# Antibody replacements against a GreA/GreB domain protein

The target is a Mycobacteriaceae transcription elongation factor GreA/GreB C-terminal domain-containing protein: MPSTNGIDARDQLILDGQAVPGAWVTVSFNGDPDDTDVFQLVLPAEAKALGDTCSVECPLGKALVATHIGETRRYMTESGRSMAITVLAVDSVNPNATAGR

The starting antibody Fv is: VH: QVQLVESGGGVVRPGRSLRLSCAASGFSLGAKSMNWVRQAPGKGLEWVAYIHFDTGDTYYRDSVKGRFTISRDDSKNTLYLQMNSLRTEDTAVYYCARFINVPPPDSPPYPAMDVWGLGTTVTVSS VL: DIVMTQSPLSLSVTPGEPASISCRSSQSLVDSEGRNALDWYLQKPGHSPQLLIYLASNRFSGVPDRFSGSGSGTEYTLKISRVEAEDVGVYYCMQQLELPITFGQGTKLEIK

Structure prediction before any mutation:
Amino acid sequence: MPSTNGIDARDQLILDGQAVPGAWVTVSFNGDPDDTDVFQLVLPAEAKALGDTCSVECPLGKALVATHIGETRRYMTESGRSMAITVLAVDSVNPNATAGR
Amino acid sequence: QVQLVESGGGVVRPGRSLRLSCAASGFSLGAKSMNWVRQAPGKGLEWVAYIHFDTGDTYYRDSVKGRFTISRDDSKNTLYLQMNSLRTEDTAVYYCARFINVPPPDSPPYPAMDVWGLGTTVTVSS
Amino acid sequence: DIVMTQSPLSLSVTPGEPASISCRSSQSLVDSEGRNALDWYLQKPGHSPQLLIYLASNRFSGVPDRFSGSGSGTEYTLKISRVEAEDVGVYYCMQQLELPITFGQGTKLEIK
């Protein structure tokens, strides 16, 4: 059952704009408003080979966990490039079952 | 503005190697999951390989596993396909294609191959 | 591997008339989130493929509204309400539910 009787702690963090496991995070890269992407931040056991998940233990996910909308962080890609990433949105939206349905 | 351009195709004999390049412009290649997809003459599309944007893990169709290696060099914004032990069945046009998640707020995010390169032709013949 | 089967493999249409292309998968394409992991691509003559429809029914940016997709589970349909000359090419369905990613055989659309 969803936590409809009260917002669980994770959902409250997402409502406050914090990137936590389970959240859908929209970002921009290197300050470029046209270089954006969205993915779901997940625990390692939930990561999928194909699709839109980003593990909290991998370089990008590690940089994003616990950030808030408007924050910029830098991370190293696996090939050693330093990249800047800015959080544009954090949503609790589940694919195809979004709260805005 | 966003563009992918493949190069490195050619005509080679079976058993030889080629390295394909896919130069990206207008976005940061190291932050996107990337694909190689091929098309044999007169045939349909066939997925070849995939590299995950965050983990860097690589995946291959069975017929190329152990012979082909997908990789990238983020400093050059370039994706590669190293093709060893080439066979006549590998003859095809090779495309690179990026995945992008469709951004919120109005629909669930979903990865899609939104940008494809122009293709580079590999011919393996004796 | 998930086998994708398209029909028809070839289609000739008078300009202004509708066209319909079917795609069937060997197993359900519904993912753990309830989404239909099925996309449609068009490869125009001499060009690389371009995305038309994602998640069975969503038009990609810039795709004319005469294109529509429908279906669920194992059966999917792409429709063009009024075919135009620029719609000529080969249409592919693609599943991305699991690796390896697989395409249908393609449906060639021609103008009469």

Binder residues are marked VH or VL, and all others belong to the target. Numbering runs sequentially along each chain.

At the starting site, VH CDR-H1 meets Phe29 and the acidic Asp35 and Asp37. CDR-H2 covers Ala49, Leu50, Cys58 and Leu60, while CDR-H3 reaches Trp24, Val38 and Asp52. VL also touches Leu50.

Structures and binding outcomes here are computed predictions, not measurements. Each variant is compared with its parent, the best design so far, which changes only when a variant improves on it.

## VH Phe27Lys + Lys32Asn + Val102Met

True or false: these replacements would boost predicted affinity.

Result: False; predicted affinity falls. In the parent, VH Lys32 forms salt bridges with Asp35 and Asp37, VH Phe27 grazes Asp35, and VH Val102 has no stable contact. The variant cannot be placed reliably. Losing the salt bridges may hurt, but the three effects are entangled.

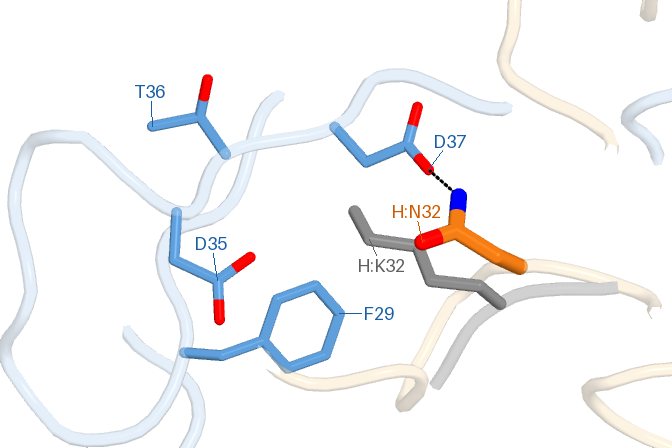
VH Lys32Asn is shown with the old side chain gray, the new one orange, and target Phe29, Asp35, Thr36 and Asp37 blue. These views use one predicted model apiece and draw its polar contacts as dashes; the description keeps to bonds found in a majority of the models.

## VH Pro103Val

Is this replacement likely to reinforce the interaction?

Result: No, predicted binding is about the same. VH Pro103 in CDR-H3 has no lasting target contact. Valine rests against Ala97, apparently too small an addition to matter.

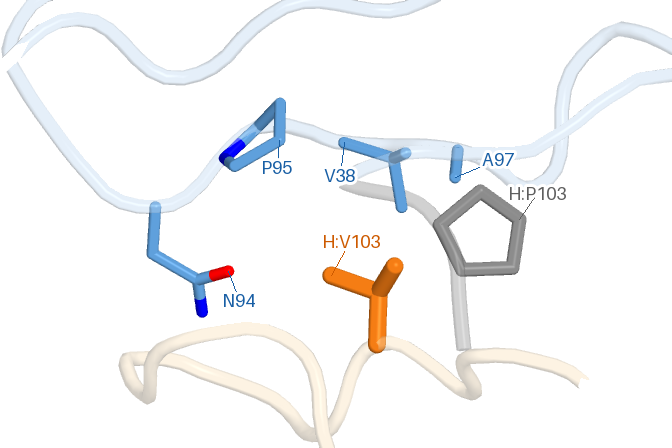
VH Pro103Val appears near target Pro95 and Ala97, with the parent laid onto the new pose.

## VH Phe27Lys

Would this replacement alone be a gain or a loss for binding?

Result: A predicted loss. VH Phe27 only brushes Asp35, yet the lysine variant has no dependable pose. That contact explains little; the aromatic ring may instead support the shape of CDR-H1.

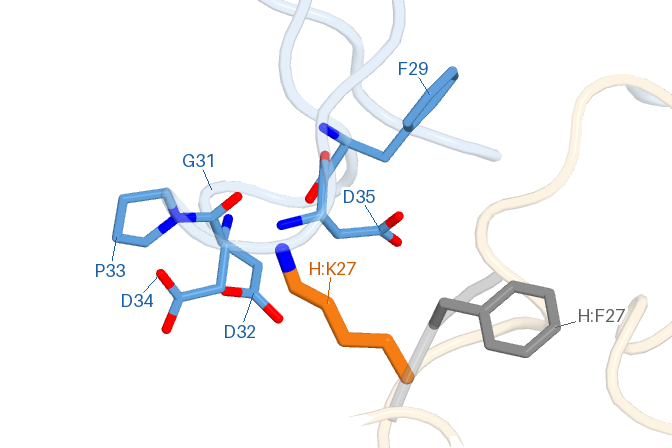
VH Phe27Lys is laid onto the parent's pose near target Phe29, Asp34 and Asp35.

## VH Asn101Tyr

In which direction does this replacement shift predicted affinity?

Result: Downward, by the prediction. VH Asn101 in CDR-H3 hydrogen-bonds to Asp37 and the Val38 backbone and lies against Val38 and Asp52. With tyrosine, the binding arrangement becomes uncertain, suggesting that a bulky ring fits this polar spot poorly.

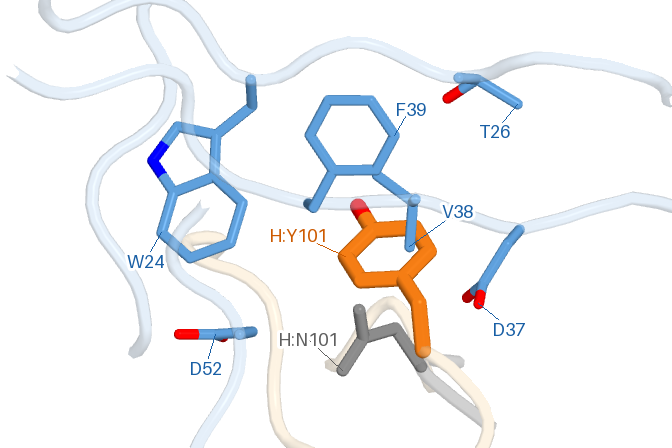
VH Asn101Tyr is laid onto the parent's pose beside target Asp37, Val38 and Asp52.

## VH Ala31Gly

Would this replacement strengthen the binder's grip?

Result: Yes, modelled binding strengthens, and this variant becomes the parent. VH Ala31 in CDR-H1 presses against Phe29, whereas glycine lightly touches Phe29, Asp37, Phe39 and Met83. No firm new contact there explains the gain; removing the methyl group may let the loop settle more comfortably.

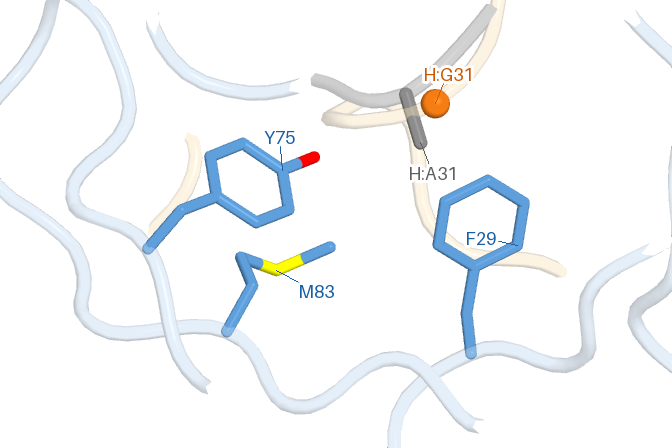
VH Ala31Gly is shown with target Phe29, Tyr75 and Met83.

## VH Asn101Asp

With this replacement, is binding tightened or loosened?

Result: Greatly loosened, in the prediction. VH Asn101 now hydrogen-bonds to Asp37, Asp52 and the Val38 backbone, and the variant yields no trustworthy pose. Aspartate is similar in size, but it lacks the amide donor and brings negative charge near two acids, a likely cause.

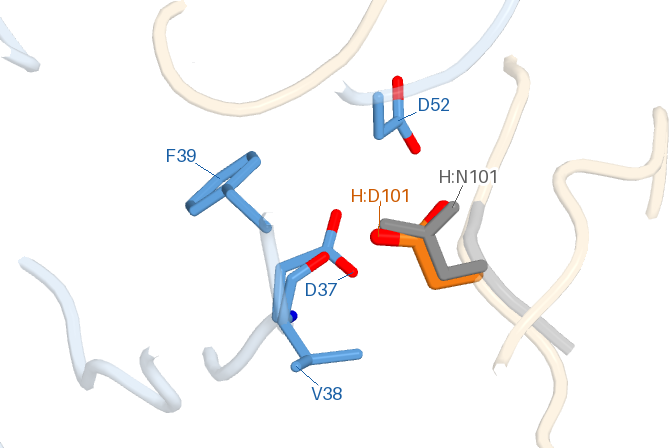
VH Asn101Asp is laid onto the parent's pose near target Asp37, Val38 and Asp52.

## VH Ser28Ile + VH Tyr50Arg + VL Leu99Phe

True or false: this combination would raise predicted affinity.

Result: False; it is expected to drop sharply. In the parent, the VH Ser28 backbone bonds to Asp35, VH Tyr50 bonds to the Ala49 backbone, and both VH Tyr50 and VL Leu99 lean on Leu50. No reliable complex emerges. Charge and bulk around nonpolar Leu50 may be unwelcome, though no replacement is isolated.

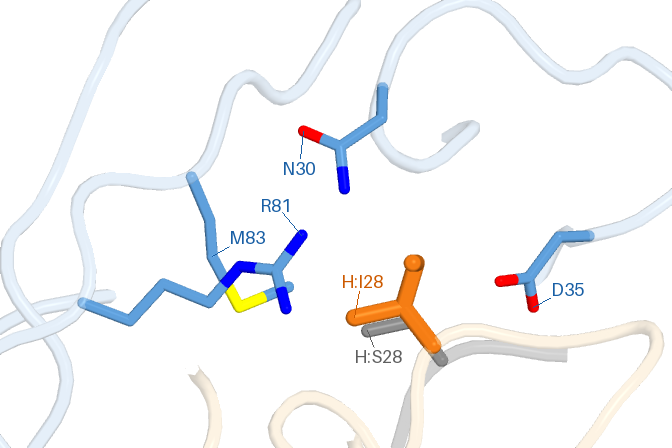
VH Ser28Ile is shown with target Asn30, Asp35 and Arg81.

## VH Asn101Lys + VH Pro109Met + VL Glu33Asp

Are these replacements likely to reinforce the interaction?

Result: No, it is predicted to be badly undermined. The changes remove the hydrogen-bonding amide of VH Asn101 and the VH Pro109 ring that sits on Trp24 and Val38; VL Glu33 has no regular partner. The new pose is unresolved. Disruption of CDR-H3 is plausible, but the blame cannot be divided.

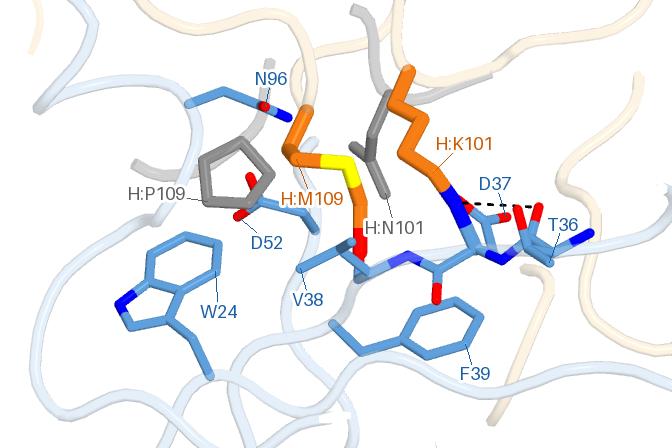
VH Asn101Lys + Pro109Met are shown with target Trp24, Asp37, Val38 and Asp52.

## VH Lys32Leu

Would leucine here be a gain or a loss for binding?

Result: A large predicted loss. VH Lys32 pairs with Asp35 and Asp37, which uncharged leucine cannot do, and the variant finds no convincing position. This acidic patch appears to need a positive partner.

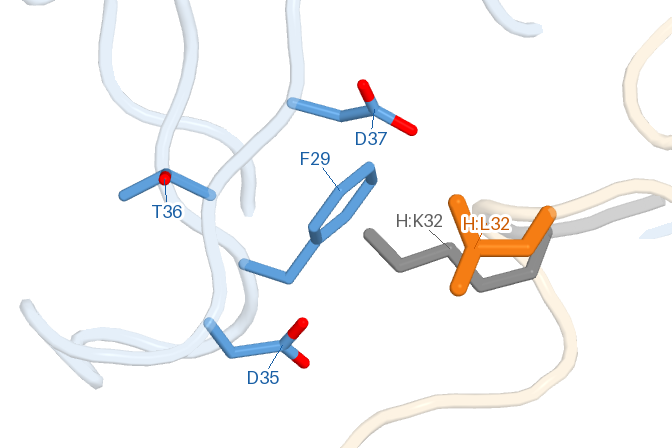
VH Lys32Leu is laid onto the parent's pose beside target Asp35 and Asp37.

## VH Pro111Asn

Which way does this replacement move affinity?

Result: Downward; computed affinity drops. Asparagine keeps proline's contact with Gly51 and adds a hydrogen bond to Asp52, while VH Phe53 gains Cys54. However, VH Ser107 loses its backbone bond to Asn94, and VH Pro108 leaves Trp24. Proline's rigidity may hold this stretch of CDR-H3 in place.

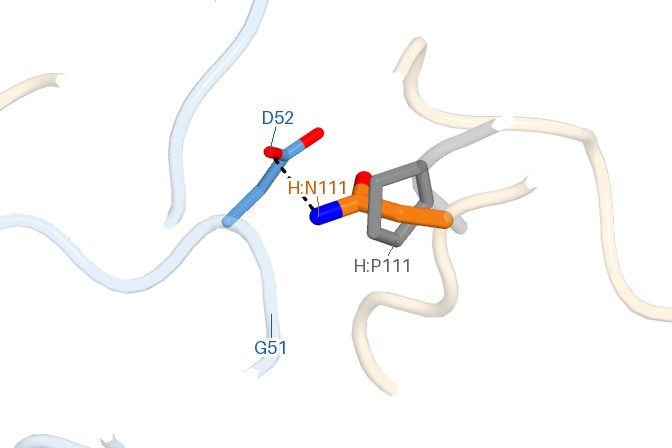
VH Pro111Asn is shown with target Gly51 and Asp52.

## VH Thr55Ser

Would this replacement give the binder a stronger hold?

Result: Yes, a much stronger predicted hold, and it is carried forward. VH Thr55 sits against Cys58, whereas serine only skims Cys58 and Glu78. VH His52 gains a hydrogen bond to the Thr53 backbone, and VH Phe53 settles onto Thr53 and Cys54. Dropping a methyl group seems to seat CDR-H2 better, outweighing lost CDR-H3 contacts with Trp24, Asn94 and Asn96.

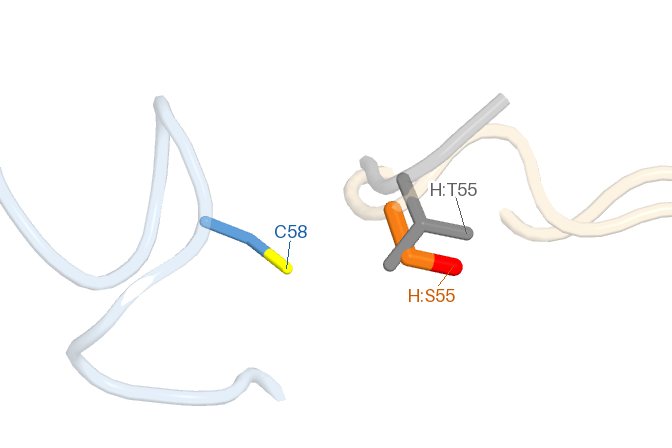
VH Thr55Ser is shown beside target Cys58.

## VH Ile100Asn

Does this replacement tighten or loosen binding?

Result: It loosens modelled binding. VH Ile100 in CDR-H3 grazes Thr36 and Asp37; asparagine grazes only Asp37. VH Lys32 switches its salt bridge from Asp35 to Asp37, and VH Asn101 loses a backbone bond to Asp37. CDR-H1 also gains hydrogen bonds, so the contacts give no clear explanation.

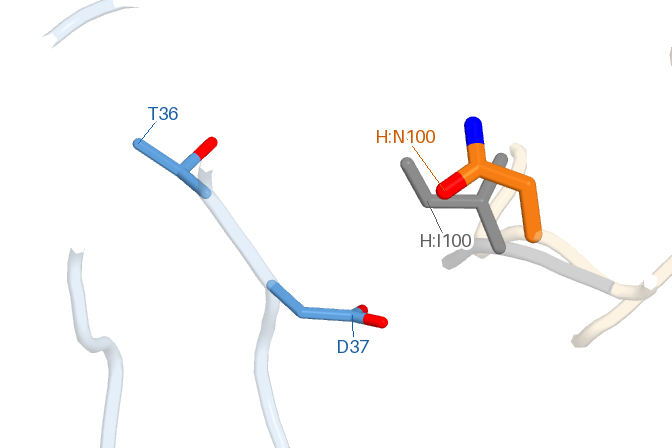
VH Ile100Asn is shown with target Thr36 and Asp37.

## VH Lys32Arg

True or false: arginine here would boost predicted affinity.

Result: False; predicted affinity stays about level, and lysine remains. In this parent, VH Lys32 pairs only with Asp35. Arginine bridges Asp35 and Asp37 and bonds to the Thr36 backbone. Positive charge seems to matter more than the extra contacts.

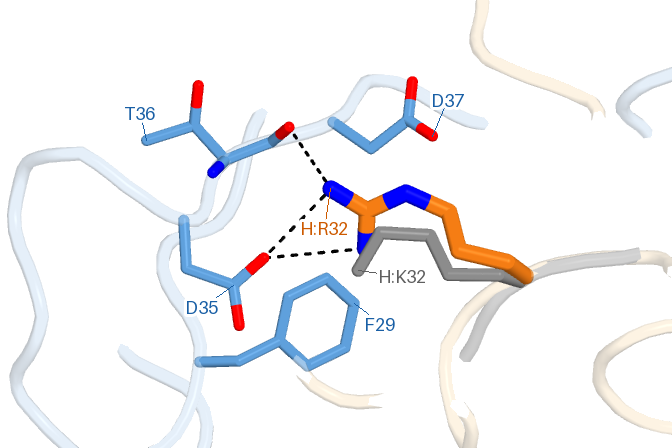
VH Lys32Arg is shown with target Asp35, Thr36 and Asp37.

## VH Ile100Lys + VH Pro103Val + VL Leu99Ile

Is this combination likely to reinforce the interaction?

Result: Yes, reinforcement is predicted, and all three enter the parent. VH Lys100 turns a glancing contact into a hydrogen bond to the Thr36 backbone. VH Val103, unlike proline, rests on Asn96 and bonds to it through its backbone. VL Ile99 keeps the Leu50 contact. Elsewhere, VH Pro108 regains Trp24, while VH Ser28 releases Asn30 and VH Phe99 leaves Leu50. The new bonds may help, but none earns sole credit; VH Pro103Val alone is neutral in the starting design.

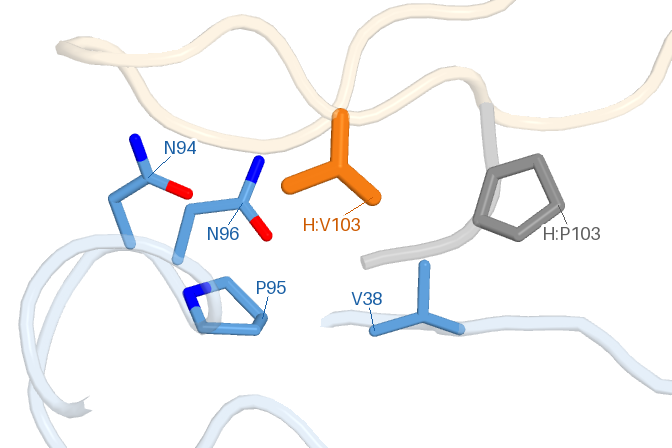
VH Pro103Val appears near target Asn94, Pro95 and Asn96, with the parent laid onto the new pose.

## VH Asp54Glu

Would this replacement count as a gain or a loss for binding?

Result: A large computed loss. VH Asp54 in CDR-H2 nestles against Cys54, Cys58, Pro59 and Leu60, bonding to the Leu60 and Gly61 backbones. Glutamate keeps all but the Gly61 bond, and VH Phe53 loses Asp52 and Thr53. Despite new bonds from VH Ser28, the longer acid probably upsets a precise fit.

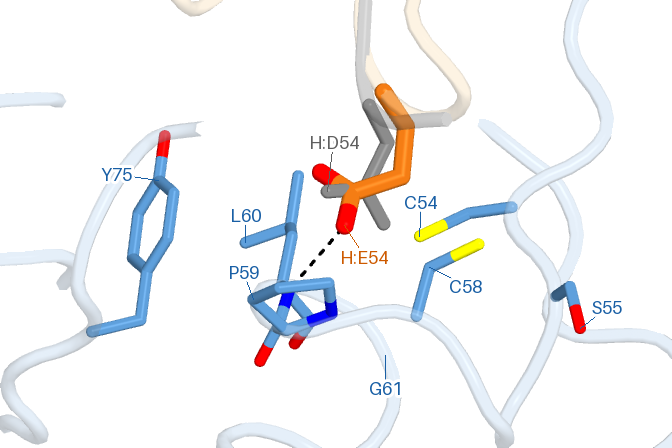
VH Asp54Glu is shown with target Cys58, Pro59, Leu60 and Gly61.

## VH Tyr50Thr + Phe53Leu + Gly56Arg

In which direction do these replacements shift affinity?

Result: Steeply downward, as modelled. VH Tyr50's hold on Ala49 and Leu50 dwindles to a touch on Leu50. VH Phe53 covers Phe39, Asp52, Thr53, Cys54 and Leu60, whereas leucine just reaches Thr53 and Leu60. VH Arg56, like glycine, makes only faint contact. VH Ser55 gains Glu78, but VH Asp54 loses some packing and its Leu60 bond. Losing the aromatic surfaces is a likely cause, though not separately tested.

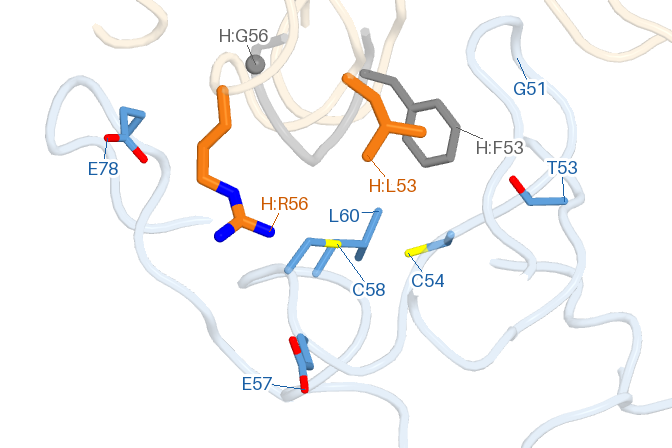
VH Phe53Leu + Gly56Arg are shown with target Thr53, Glu57, Leu60 and Glu78.

## VH Gly30Ser

Would this replacement strengthen the grip on the target?

Result: No, the predicted grip is far weaker. VH Gly30 in CDR-H1 brushes Phe29, Tyr75 and Met83. Serine presses on Met83 and VH Lys32 gains contact with Asp37, while VH Phe53 loses Asp52. These shifts hardly explain the drop; the loop may need glycine's small size or backbone freedom.

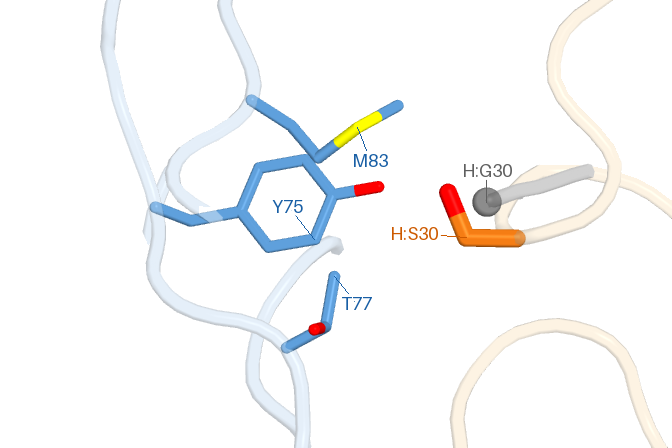
VH Gly30Ser is shown with target Tyr75, Thr77 and Met83.

## VH Ala31Gly + Thr55Ser + Ile100Lys + Pro103Val + VL Leu99Ile

The best design carries these replacements, has a confidently modelled interface and is predicted to bind far better than the start: VH: QVQLVESGGGVVRPGRSLRLSCAASGFSLGGKSMNWVRQAPGKGLEWVAYIHFDSGDTYYRDSVKGRFTISRDDSKNTLYLQMNSLRTEDTAVYYCARFKNVVPPDSPPYPAMDVWGLGTTVTVSS VL: DIVMTQSPLSLSVTPGEPASISCRSSQSLVDSEGRNALDWYLQKPGHSPQLLIYLASNRFSGVPDRFSGSGSGTEYTLKISRVEAEDVGVYYCMQQLEIPITFGQGTKLEIK

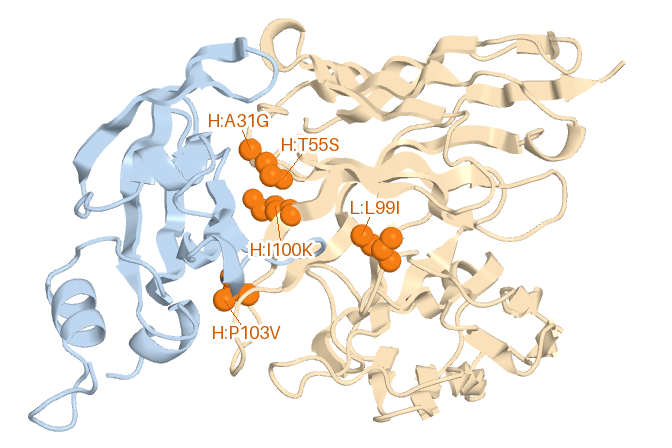
The final complex shows the target in pale blue and the binder in pale orange, with changed side chains as orange spheres.

## What the target wants

The predictions favor a positive side chain at VH 32, facing Asp35 and Asp37, and a neutral amide at VH 101, between Asp37 and Asp52. In CDR-H2, they favor the short acid VH Asp54 against the Leu60 and Gly61 backbones and, on evidence from combined replacements, aromatic rings at VH 50 and 53.

Small residues fare best at VH 30, 31 and 55: glycine, glycine and serine. Lysine at VH 100, valine at VH 103 and isoleucine at VL 99 are favored as a set, meeting Thr36, Asn96 and Leu50.

The predictions argue against neutralizing VH 32, putting an acid or a large ring at VH 101, and lengthening VH 54. They also favor keeping VH Phe27 and VH Pro111, which touch little of the target but may shape the loops that do.